An antibody Fv against a PqqD family protein

A tyrosine sits on a strand in the middle of the binding site on this PqqD family protein from Nocardiaceae, with neighbouring strands, loops and a helix making up the rest. The binder is an antibody Fv, numbered sequentially along each of its chains, VH and VL. All structures and outcomes here are computed, not measured, and each effect comes from comparing predicted interfaces.

Target: MQLRSQDLAVSQLDDETVLLDLRKSSYISIKGSGVELVRLLSDNRSETDLVSALVAKFDVGEAQAATDVRQFLDGMRDRGLLDE

Starting design: VH: QVQLVQSGAEVKKPGSSVKVSCKASGGSIRKQLISWVRQAPGQGLEWMGWIFLLFDAENYAQKFQGRVIITADESSNTAYMELNSLKSEDTAVYYCAKFGVKEKKDPGMKELNVLDIWGQGTMVTVSS VL: DIVLTQTPLSLPVSLGDQASISCRSSQSLEDSDGETKLHWYLQKPGQSPKLLIYKVSNRHSGVPDRFSGSGSGTDFTLKISRVEAEDLGVYFCSQDGEYLITTFGAGTKLELK

Predicted complex (target, then binder):
């Protein structure tokens, strides 16, 4: 899975990632661990890849990381922001 | 909360140009999607275009393509709309407006998708 | 080229009346995710437009619950259950579905009989 390649602009700021979804005319501000997940999704990644990256980068257990990744991916899918 | 304050009323002759300013306060203009909308006396609202500095992006309504220039300056925290080759039918109140945050459906995500803050408007009168 | 058609263009009322304003789109405003970016504004005399309802039915902060929006696809309605003097002015529907291209209806003037 990766970020949608069409009609989606991305800007990485310090503590925030901003998505401009031209298809839906929406501006989306992402904070927290989602900043790292969006960065990784510039390339094709598995859910396992994302969980491992959160465990490696943040002080979080694997079970919590898996929950956080699932919630994040669900939010992205609900908005049509992923190419699978 | 971001607020938008526009420049004062102007009287112009046909064939001239006007540049209306829209100063933001309470937040950086760079992070704001600023739209320009006009309203001729006694008439409806007409979208002219938008600018979003964060993405170095803008878009113009087809009607105004080639006559309107929308810019923004981060250092002065100000957006501008310049309309060239003015005609009497360009007599209108000109508004700037920004997209605002409306829903927080997921933790760590905010979504902005509607014009919620408008400037006070700038009357531009074109007469000979 | 999305066209929004409002009816009526003028709506004379007495205070306390129910009021209903229609906005019809030349094509469906529903996106692939089922979202509809149809909004309503009130412009009082000498003022800038103020957001009332966004995404068909969501009241903006501070908007009284006597205002409600409904509709889907191409047909949308703004209702005021009990008109008050502060509700007088011009109501606009708008859409900004793709590429942040905004269109407005021509407006409906809510005025006293």
């Amino acid at each position: 899975m990766q970020l949608r390649s069409q009609d989606l602009a991305v800007s990485q700021l310090d503590d925030e990632t901003v998505l401009l979804d031209l298809r839906k005319s929406s501006y989306i501000s992402i904070k927290g661990s989602g900043v790292e997940l969006v960065r990784l999704l510039s390339d094709n990644r598995s859910e396992t890849d994302l969980v491992s990256a959160l465990v490696a980068k943040f002080d979080v257990g694997e079970a919590q990381a898996a929950t956080d990744v699932r919630q994040f991916l669900d939010g992205m899918r609900d908005r049509g922001l992923l190419d699978e | 909360q971001v607020q938008l304050v526009q420049s004062g009323a102007e009287v112009k002759k046909p064939g001239s140009s006007v540049k209306v300013s829209c100063k933001a306060s309470g937040g950086s203009i760079r992070k704001q999607l600023i739209s320009w909308v006009r309203q001729a006396p006694g008439q409806g609202l007409e979208w002219m275009g938008w600018i979003f500095l964060l993405f170095d992006a803008e878009n113009y309504a087809q009607k105004f393509q080639g006559r309107v220039i929308i810019t923004a300056d981060e250092s002065s925290n100000t957006a501008y709309m310049e309309l060239n080759s003015l005609k009497s039918e360009d007599t209108a109140v000109y508004y700037c407006a920004k997209f605002g945050v409306k829903e927080k459906k997921d933790p760590g995500m905010k979504e902005l998708n509607v014009l919620d803050i408008w400037g006070q408007g700038t009357m531009v009168t074109v007469s000979s | 080229d999305i066209v929004l058609t409002q009816t009526p263009l003028s709506l004379p009322v007495s205070l306390g009346d129910q009021a209903s304003i229609s906005c019809r789109s030349s094509q469906s405003l529903e996106d692939s995710d089922g979202e509809t970016k149809l909004h309503w504004y009130l412009q009082k005399p000498g003022q800038s437009p103020k957001l009332l309802i966004y995404k068909v039915s969501n009241r903006h902060s501070g908007v009284p619950d006597r205002f409600s929006g409904s509709g889907s696809g191409t047909d949308f309605t703004l209702k005021i259950s009990r008109v008050e003097a502060e509700d007088l002015g011009v109501y606009f529907c708008s859409q900004d579905g793709e590429y942040l291209i905004t269109t407005f209806g021509a407006g409906t003037k809510l005025e006293l009989k």

The starting design is the first running best. When VL Asp96→Glu is introduced, the predicted complex with the target is no different. Asp96, in CDR-L3, makes a backbone hydrogen bond with target Ser25, whereas the longer glutamate only grazes that residue. The bond appears dispensable, and Asp96 stays.

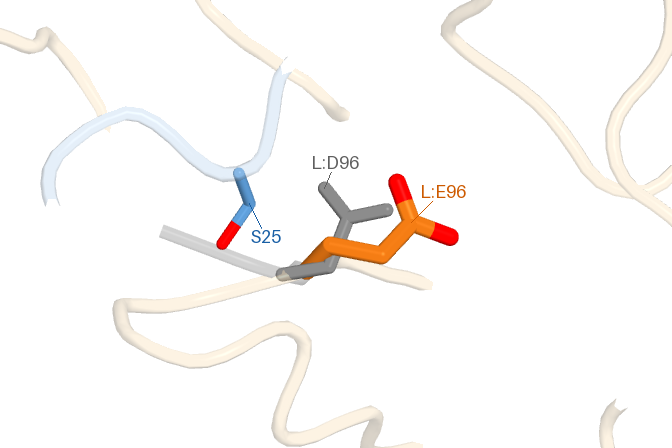
VL Asp96→Glu beside target Ser25, with the old side chain gray, the new one orange and target residues blue. Only one of the repeated predictions is pictured each time, with dashes for its possible hydrogen bonds; the text goes by what most predictions agree on, which may be fewer bonds.

The VH Leu33→Ile form of the binder is predicted to grip the target more tightly. Leucine at this CDR-H1 position has no lasting contact, while isoleucine rests against the central tyrosine, target Tyr27. Branching closer to the backbone probably puts hydrophobic bulk where the ring can reach it. This becomes the running best.

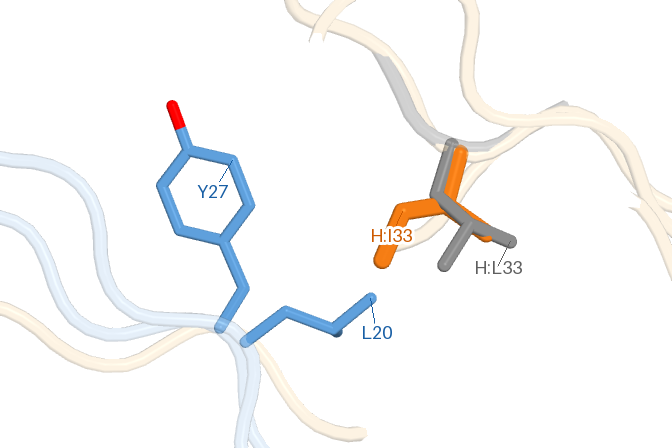
VH Leu33→Ile with target Leu20 and Tyr27.

The VL Tyr99→Gly mutant looks like a step backward in the prediction. Tyr99, in CDR-L3, lies against target Asp7 and Leu22 and hydrogen-bonds to Asp7, Leu22 and Ser25. Glycine keeps only the backbone bond to Leu22. These target loops seem to suit a large ring with a polar tip, and Tyr99 is retained.

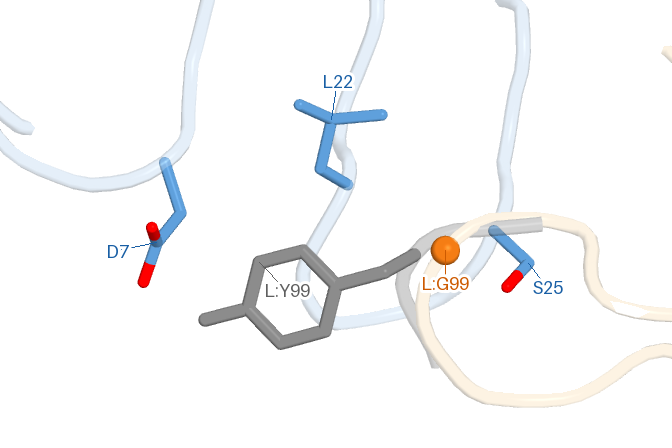
VL Tyr99→Gly with target Asp7, Leu22 and Ser25.

With VH Ile33→Val + Gly108→Leu, the modelled complex is about as tight as the running best. Valine falls short of target Tyr27. In CDR-H3, Leu108 meets target Ile28, and its backbone bonds to Ser29 instead of Lys31 as the binder settles into a different position. Gains may offset losses, but the two effects cannot be separated. Neither change is kept.

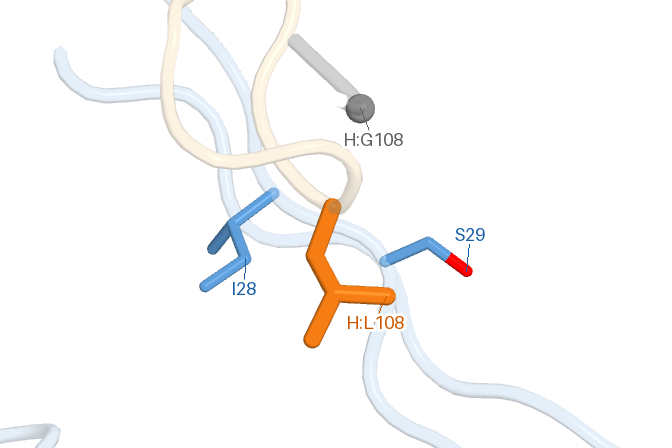
VH Gly108→Leu with target Ile28 and Ser29, the old binder overlaid on the new pose.

The VH Leu112→Lys form is expected to hold the target just as tightly. Both side chains lie along target Tyr27, and the backbone bond to it survives. Lysine's long aliphatic stem can plausibly stand in for leucine. The running best is unchanged.

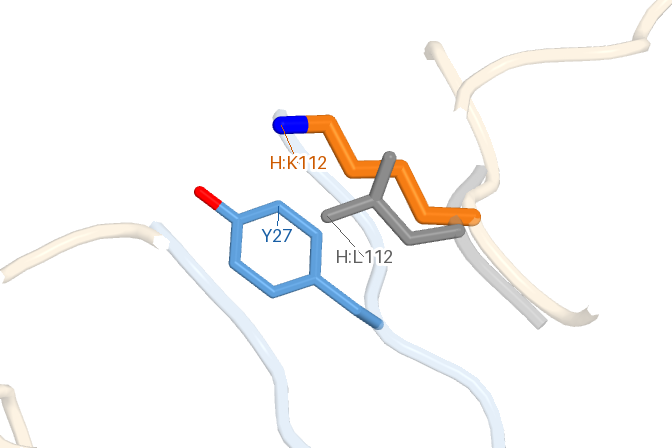
VH Leu112→Lys with target Tyr27.

The VH Lys110→Arg mutant looks like a wash in the model. This CDR-H3 residue pairs with target Ser29 backbone to backbone, which either basic residue can do. Arginine adds no contact of its own and is not adopted.

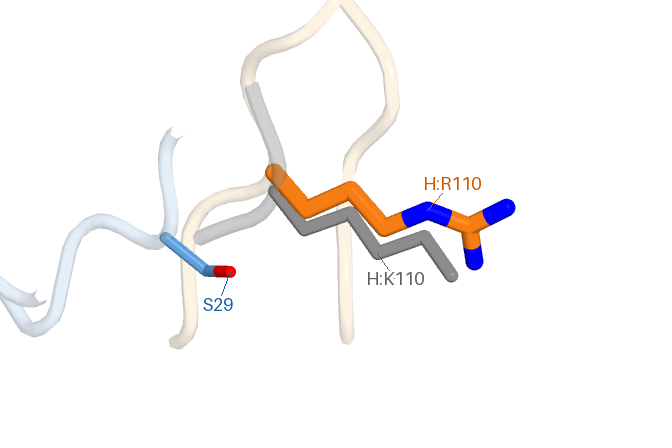
VH Lys110→Arg with target Ser29.

When VH Lys110→Tyr is introduced, the complex is predicted to be tighter. The backbone bond to target Ser29 remains, with no new contact from the ring. Next door, VH Met109 moves from target Phe72 and Met76 to Ile28 and Ile30, and VH Lys31 gains a backbone bond to Tyr27. Any benefit may therefore be indirect. Tyr110 joins the running best.

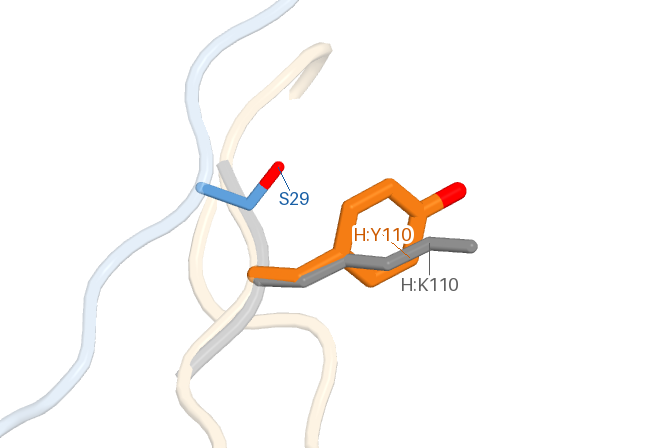
VH Lys110→Tyr with target Ser29.

The VL Lys37→Arg form has a far weaker predicted grip. Lys37, in CDR-L1, fits against target Lys24 and Ser25, but arginine touches only Ser25. The binder is displaced, and VH loses both the Ile33 contact with target Tyr27 and the salt bridge from its Lys31 to target Glu16. The charge is the same, so the bulkier tip is the likely problem. Lys37 stays.

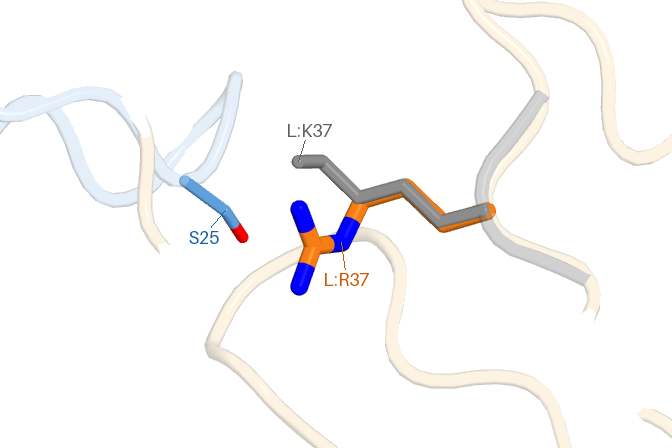
VL Lys37→Arg with target Ser25, the old binder overlaid on the new pose.

The VL Glu98→Leu mutant comes out level in the prediction. This CDR-L3 position keeps its backbone bond to target Ser25, and leucine adds a contact with target Arg23. Hydrophobic contact with that charged loop residue seems to be worth little, and the change is dropped.

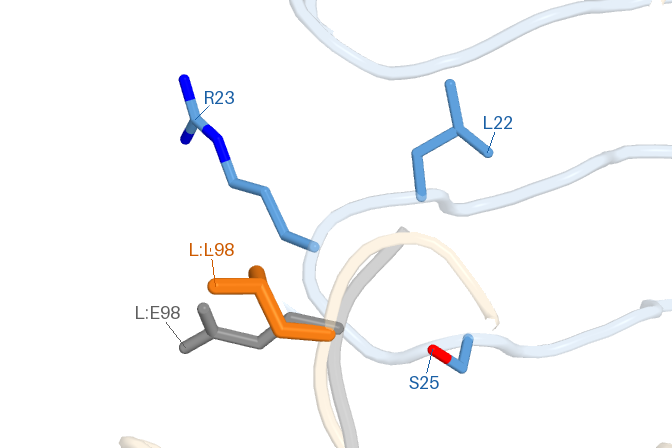
VL Glu98→Leu with target Leu22, Arg23 and Ser25.

With VH Leu112→Ala in place, the computed complex is essentially no different. Even alanine touches target Tyr27 and keeps the backbone bond to it. Taken with the lysine result, this suggests that the main chain does most of the work here. Leu112 remains.

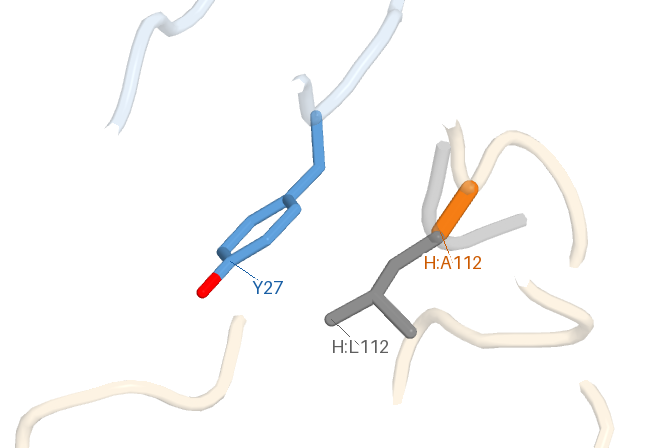
VH Leu112→Ala with target Tyr27.

The VH Lys105→Glu form is predicted to grip less tightly. Lys105, in CDR-H3, leans against target Arg79 despite their like charges. Glutamate might seem a natural partner for arginine, yet it makes no stable contact with the target. Lysine's longer stem may be what matters, and it is retained.

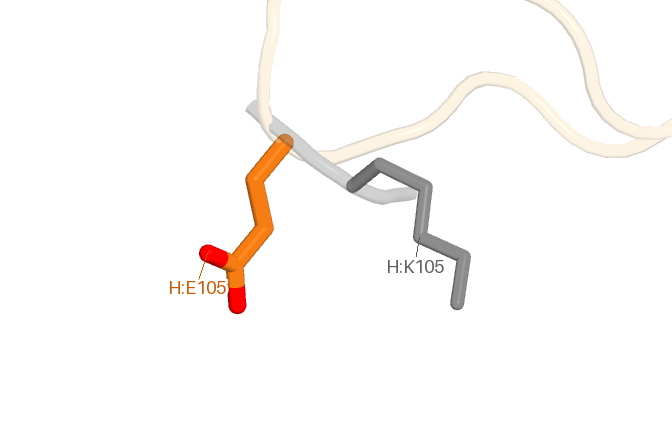
VH Lys105→Glu, the old binder overlaid on the new pose, with no target residue near enough to draw.

The VH Gly108→Ala + Met109→Val mutant looks like a setback in the model. Alanine keeps the backbone bond to target Lys31 and adds a contact with it. Methionine reaches target Ile28, Ile30 and Arg79, while valine reaches only Ile30. Lost reach is a plausible cause, though neither change is tested alone. Both are discarded.

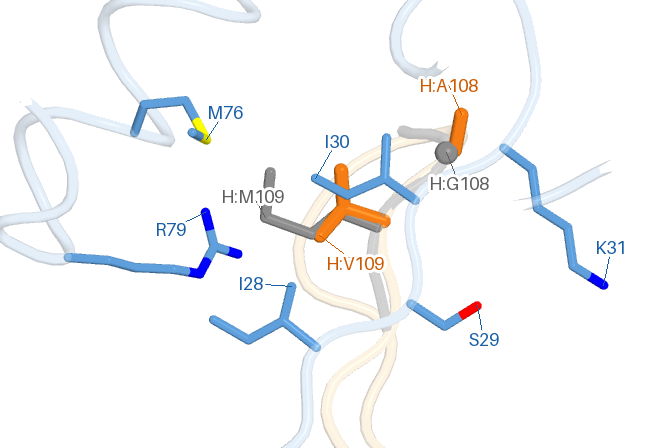
VH Gly108→Ala + Met109→Val with target Ile28, Ser29, Ile30, Lys31, Met76 and Arg79.

When VH Glu111→Asp + VL Glu98→Arg is introduced, the predicted complex is tighter. Glu111, in CDR-H3, hydrogen-bonds to target Ser26, whereas the shorter aspartate forms a salt bridge with target Arg79. VL Arg98 keeps the backbone bond to Ser25. VH Met109 also leaves Ile28 and Arg79 and gains contacts with Phe72 and Gly75 on the target helix. The salt bridge and repacking could explain the gain, but neither change can take sole credit. Both enter the running best.

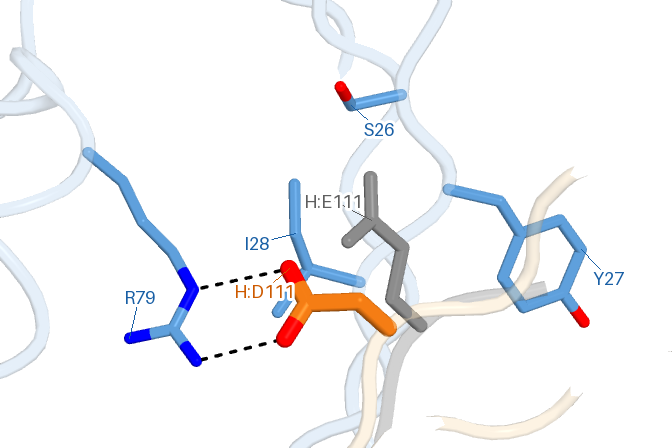
VH Glu111→Asp with target Ser26, Tyr27, Ile28 and Arg79.

The VH Tyr110→Lys form is expected to grip just as tightly. The ring by now rests on target Ser29, and lysine gives up that contact while keeping the backbone bond. Tyrosine's earlier advantage thus seems to depend on its surroundings. The running best keeps Tyr110.

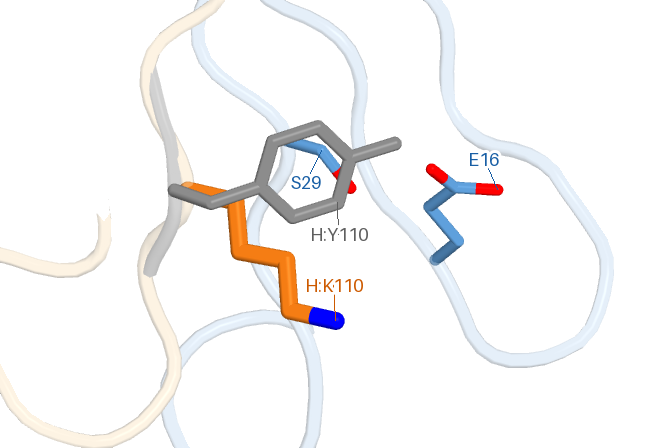
VH Tyr110→Lys with target Glu16 and Ser29.

The VH Tyr110→Asn + Asp111→Glu mutant is a step backward in the prediction. Asparagine keeps only the backbone bond to target Ser29. Glutamate still forms the salt bridge with target Arg79 and also touches Ile28, while VH Met109 loses target Ile30. The contacts do not clearly explain the decline, though they suggest the salt bridge alone is not enough. Neither change is carried forward.

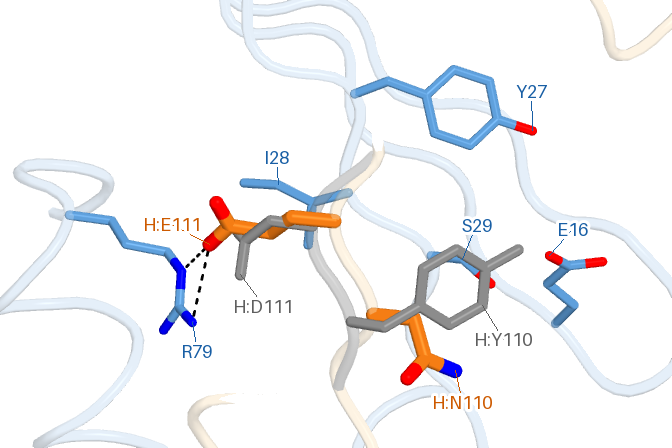
VH Tyr110→Asn + Asp111→Glu with target Glu16, Tyr27, Ile28, Ser29 and Arg79.

With VH Phe52→Tyr, the modelled complex is weaker. Phe52, in CDR-H2, lies against target Leu20 and Tyr27, but tyrosine holds only Leu20. VH Ile33 and Lys31 also lose Tyr27, and the salt bridge to target Glu16 breaks. This hydrophobic spot probably has no good place for a hydroxyl. Phe52 stays.

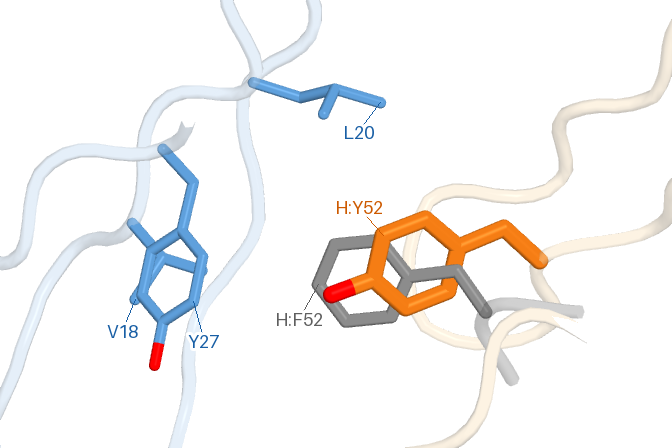
VH Phe52→Tyr with target Val18, Leu20 and Tyr27.

The VH Met109→Lys form is predicted to grip far less tightly. Methionine nestles among target Ile30, Phe72, Gly75 and Met76. Lysine abandons them all and ends up beside the like-charged Arg79, while CDR-H1 loses its hold on target Tyr27 and Glu16. The pocket apparently rejects a charge even on a side chain of similar length. Met109 is retained.

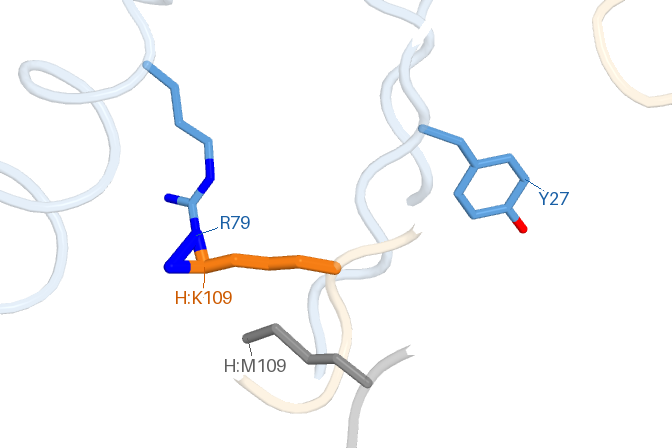
VH Met109→Lys with target Tyr27 and Arg79, the old binder overlaid on the new pose.

The VH Phe55→His + Pro107→Ile mutant looks like a large step backward in the model. Phe55, in CDR-H2, covers target Ala9, Val10, Ser11, Val18 and Leu20. The smaller, polar histidine gains a hydrogen bond to Ser11 but loses Val18 and Leu20. Position 107, in CDR-H3, only skims target Gln71 either way. Lost hydrophobic cover is a likely cause, although removing proline could also loosen the loop. The pair is rejected.

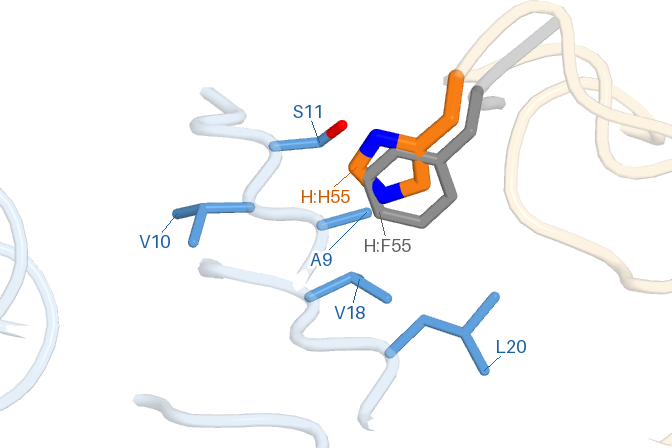
VH Phe55→His with target Ala9, Val10, Ser11, Val18 and Leu20.

The best design overall carries VH Leu33→Ile + Lys110→Tyr + Glu111→Asp + VL Glu98→Arg. Its interface is confidently modelled, and it is predicted to bind far better than the starting design.

Final design: VH: QVQLVQSGAEVKKPGSSVKVSCKASGGSIRKQIISWVRQAPGQGLEWMGWIFLLFDAENYAQKFQGRVIITADESSNTAYMELNSLKSEDTAVYYCAKFGVKEKKDPGMYDLNVLDIWGQGTMVTVSS VL: DIVLTQTPLSLPVSLGDQASISCRSSQSLEDSDGETKLHWYLQKPGQSPKLLIYKVSNRHSGVPDRFSGSGSGTDFTLKISRVEAEDLGVYFCSQDGRYLITTFGAGTKLELK

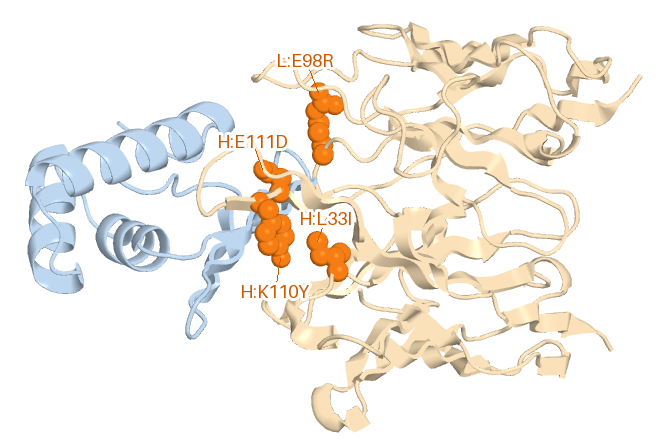
The whole final complex, with the target pale blue, the binder pale orange and side chains that differ from the start as orange spheres.

Against this target, the predictions favor hydrophobic side chains in two areas. The strand face bearing Val18, Leu20 and Tyr27 suits isoleucine at VH 33 and phenylalanine at VH 52, and probably at VH 55 too. The pocket between target Ile30 and the helix suits a long, uncharged methionine at VH 109. On the target's loops, the models favor tyrosine at VL 99 against Asp7 and Leu22, and lysine at VL 37 against Lys24 and Ser25. Near target Arg79 they favor lysine at VH 105 and, less certainly, aspartate at VH 111.

Backbone bonds tie VH 110, VH 112 and VL 98 to target Ser29, Tyr27 and Ser25, and these positions accept varied side chains. The predictions argue against charge in the methionine pocket, added polarity on the hydrophobic strand face, loss of the VL 99 ring, glutamate at VH 105 and arginine at VL 37.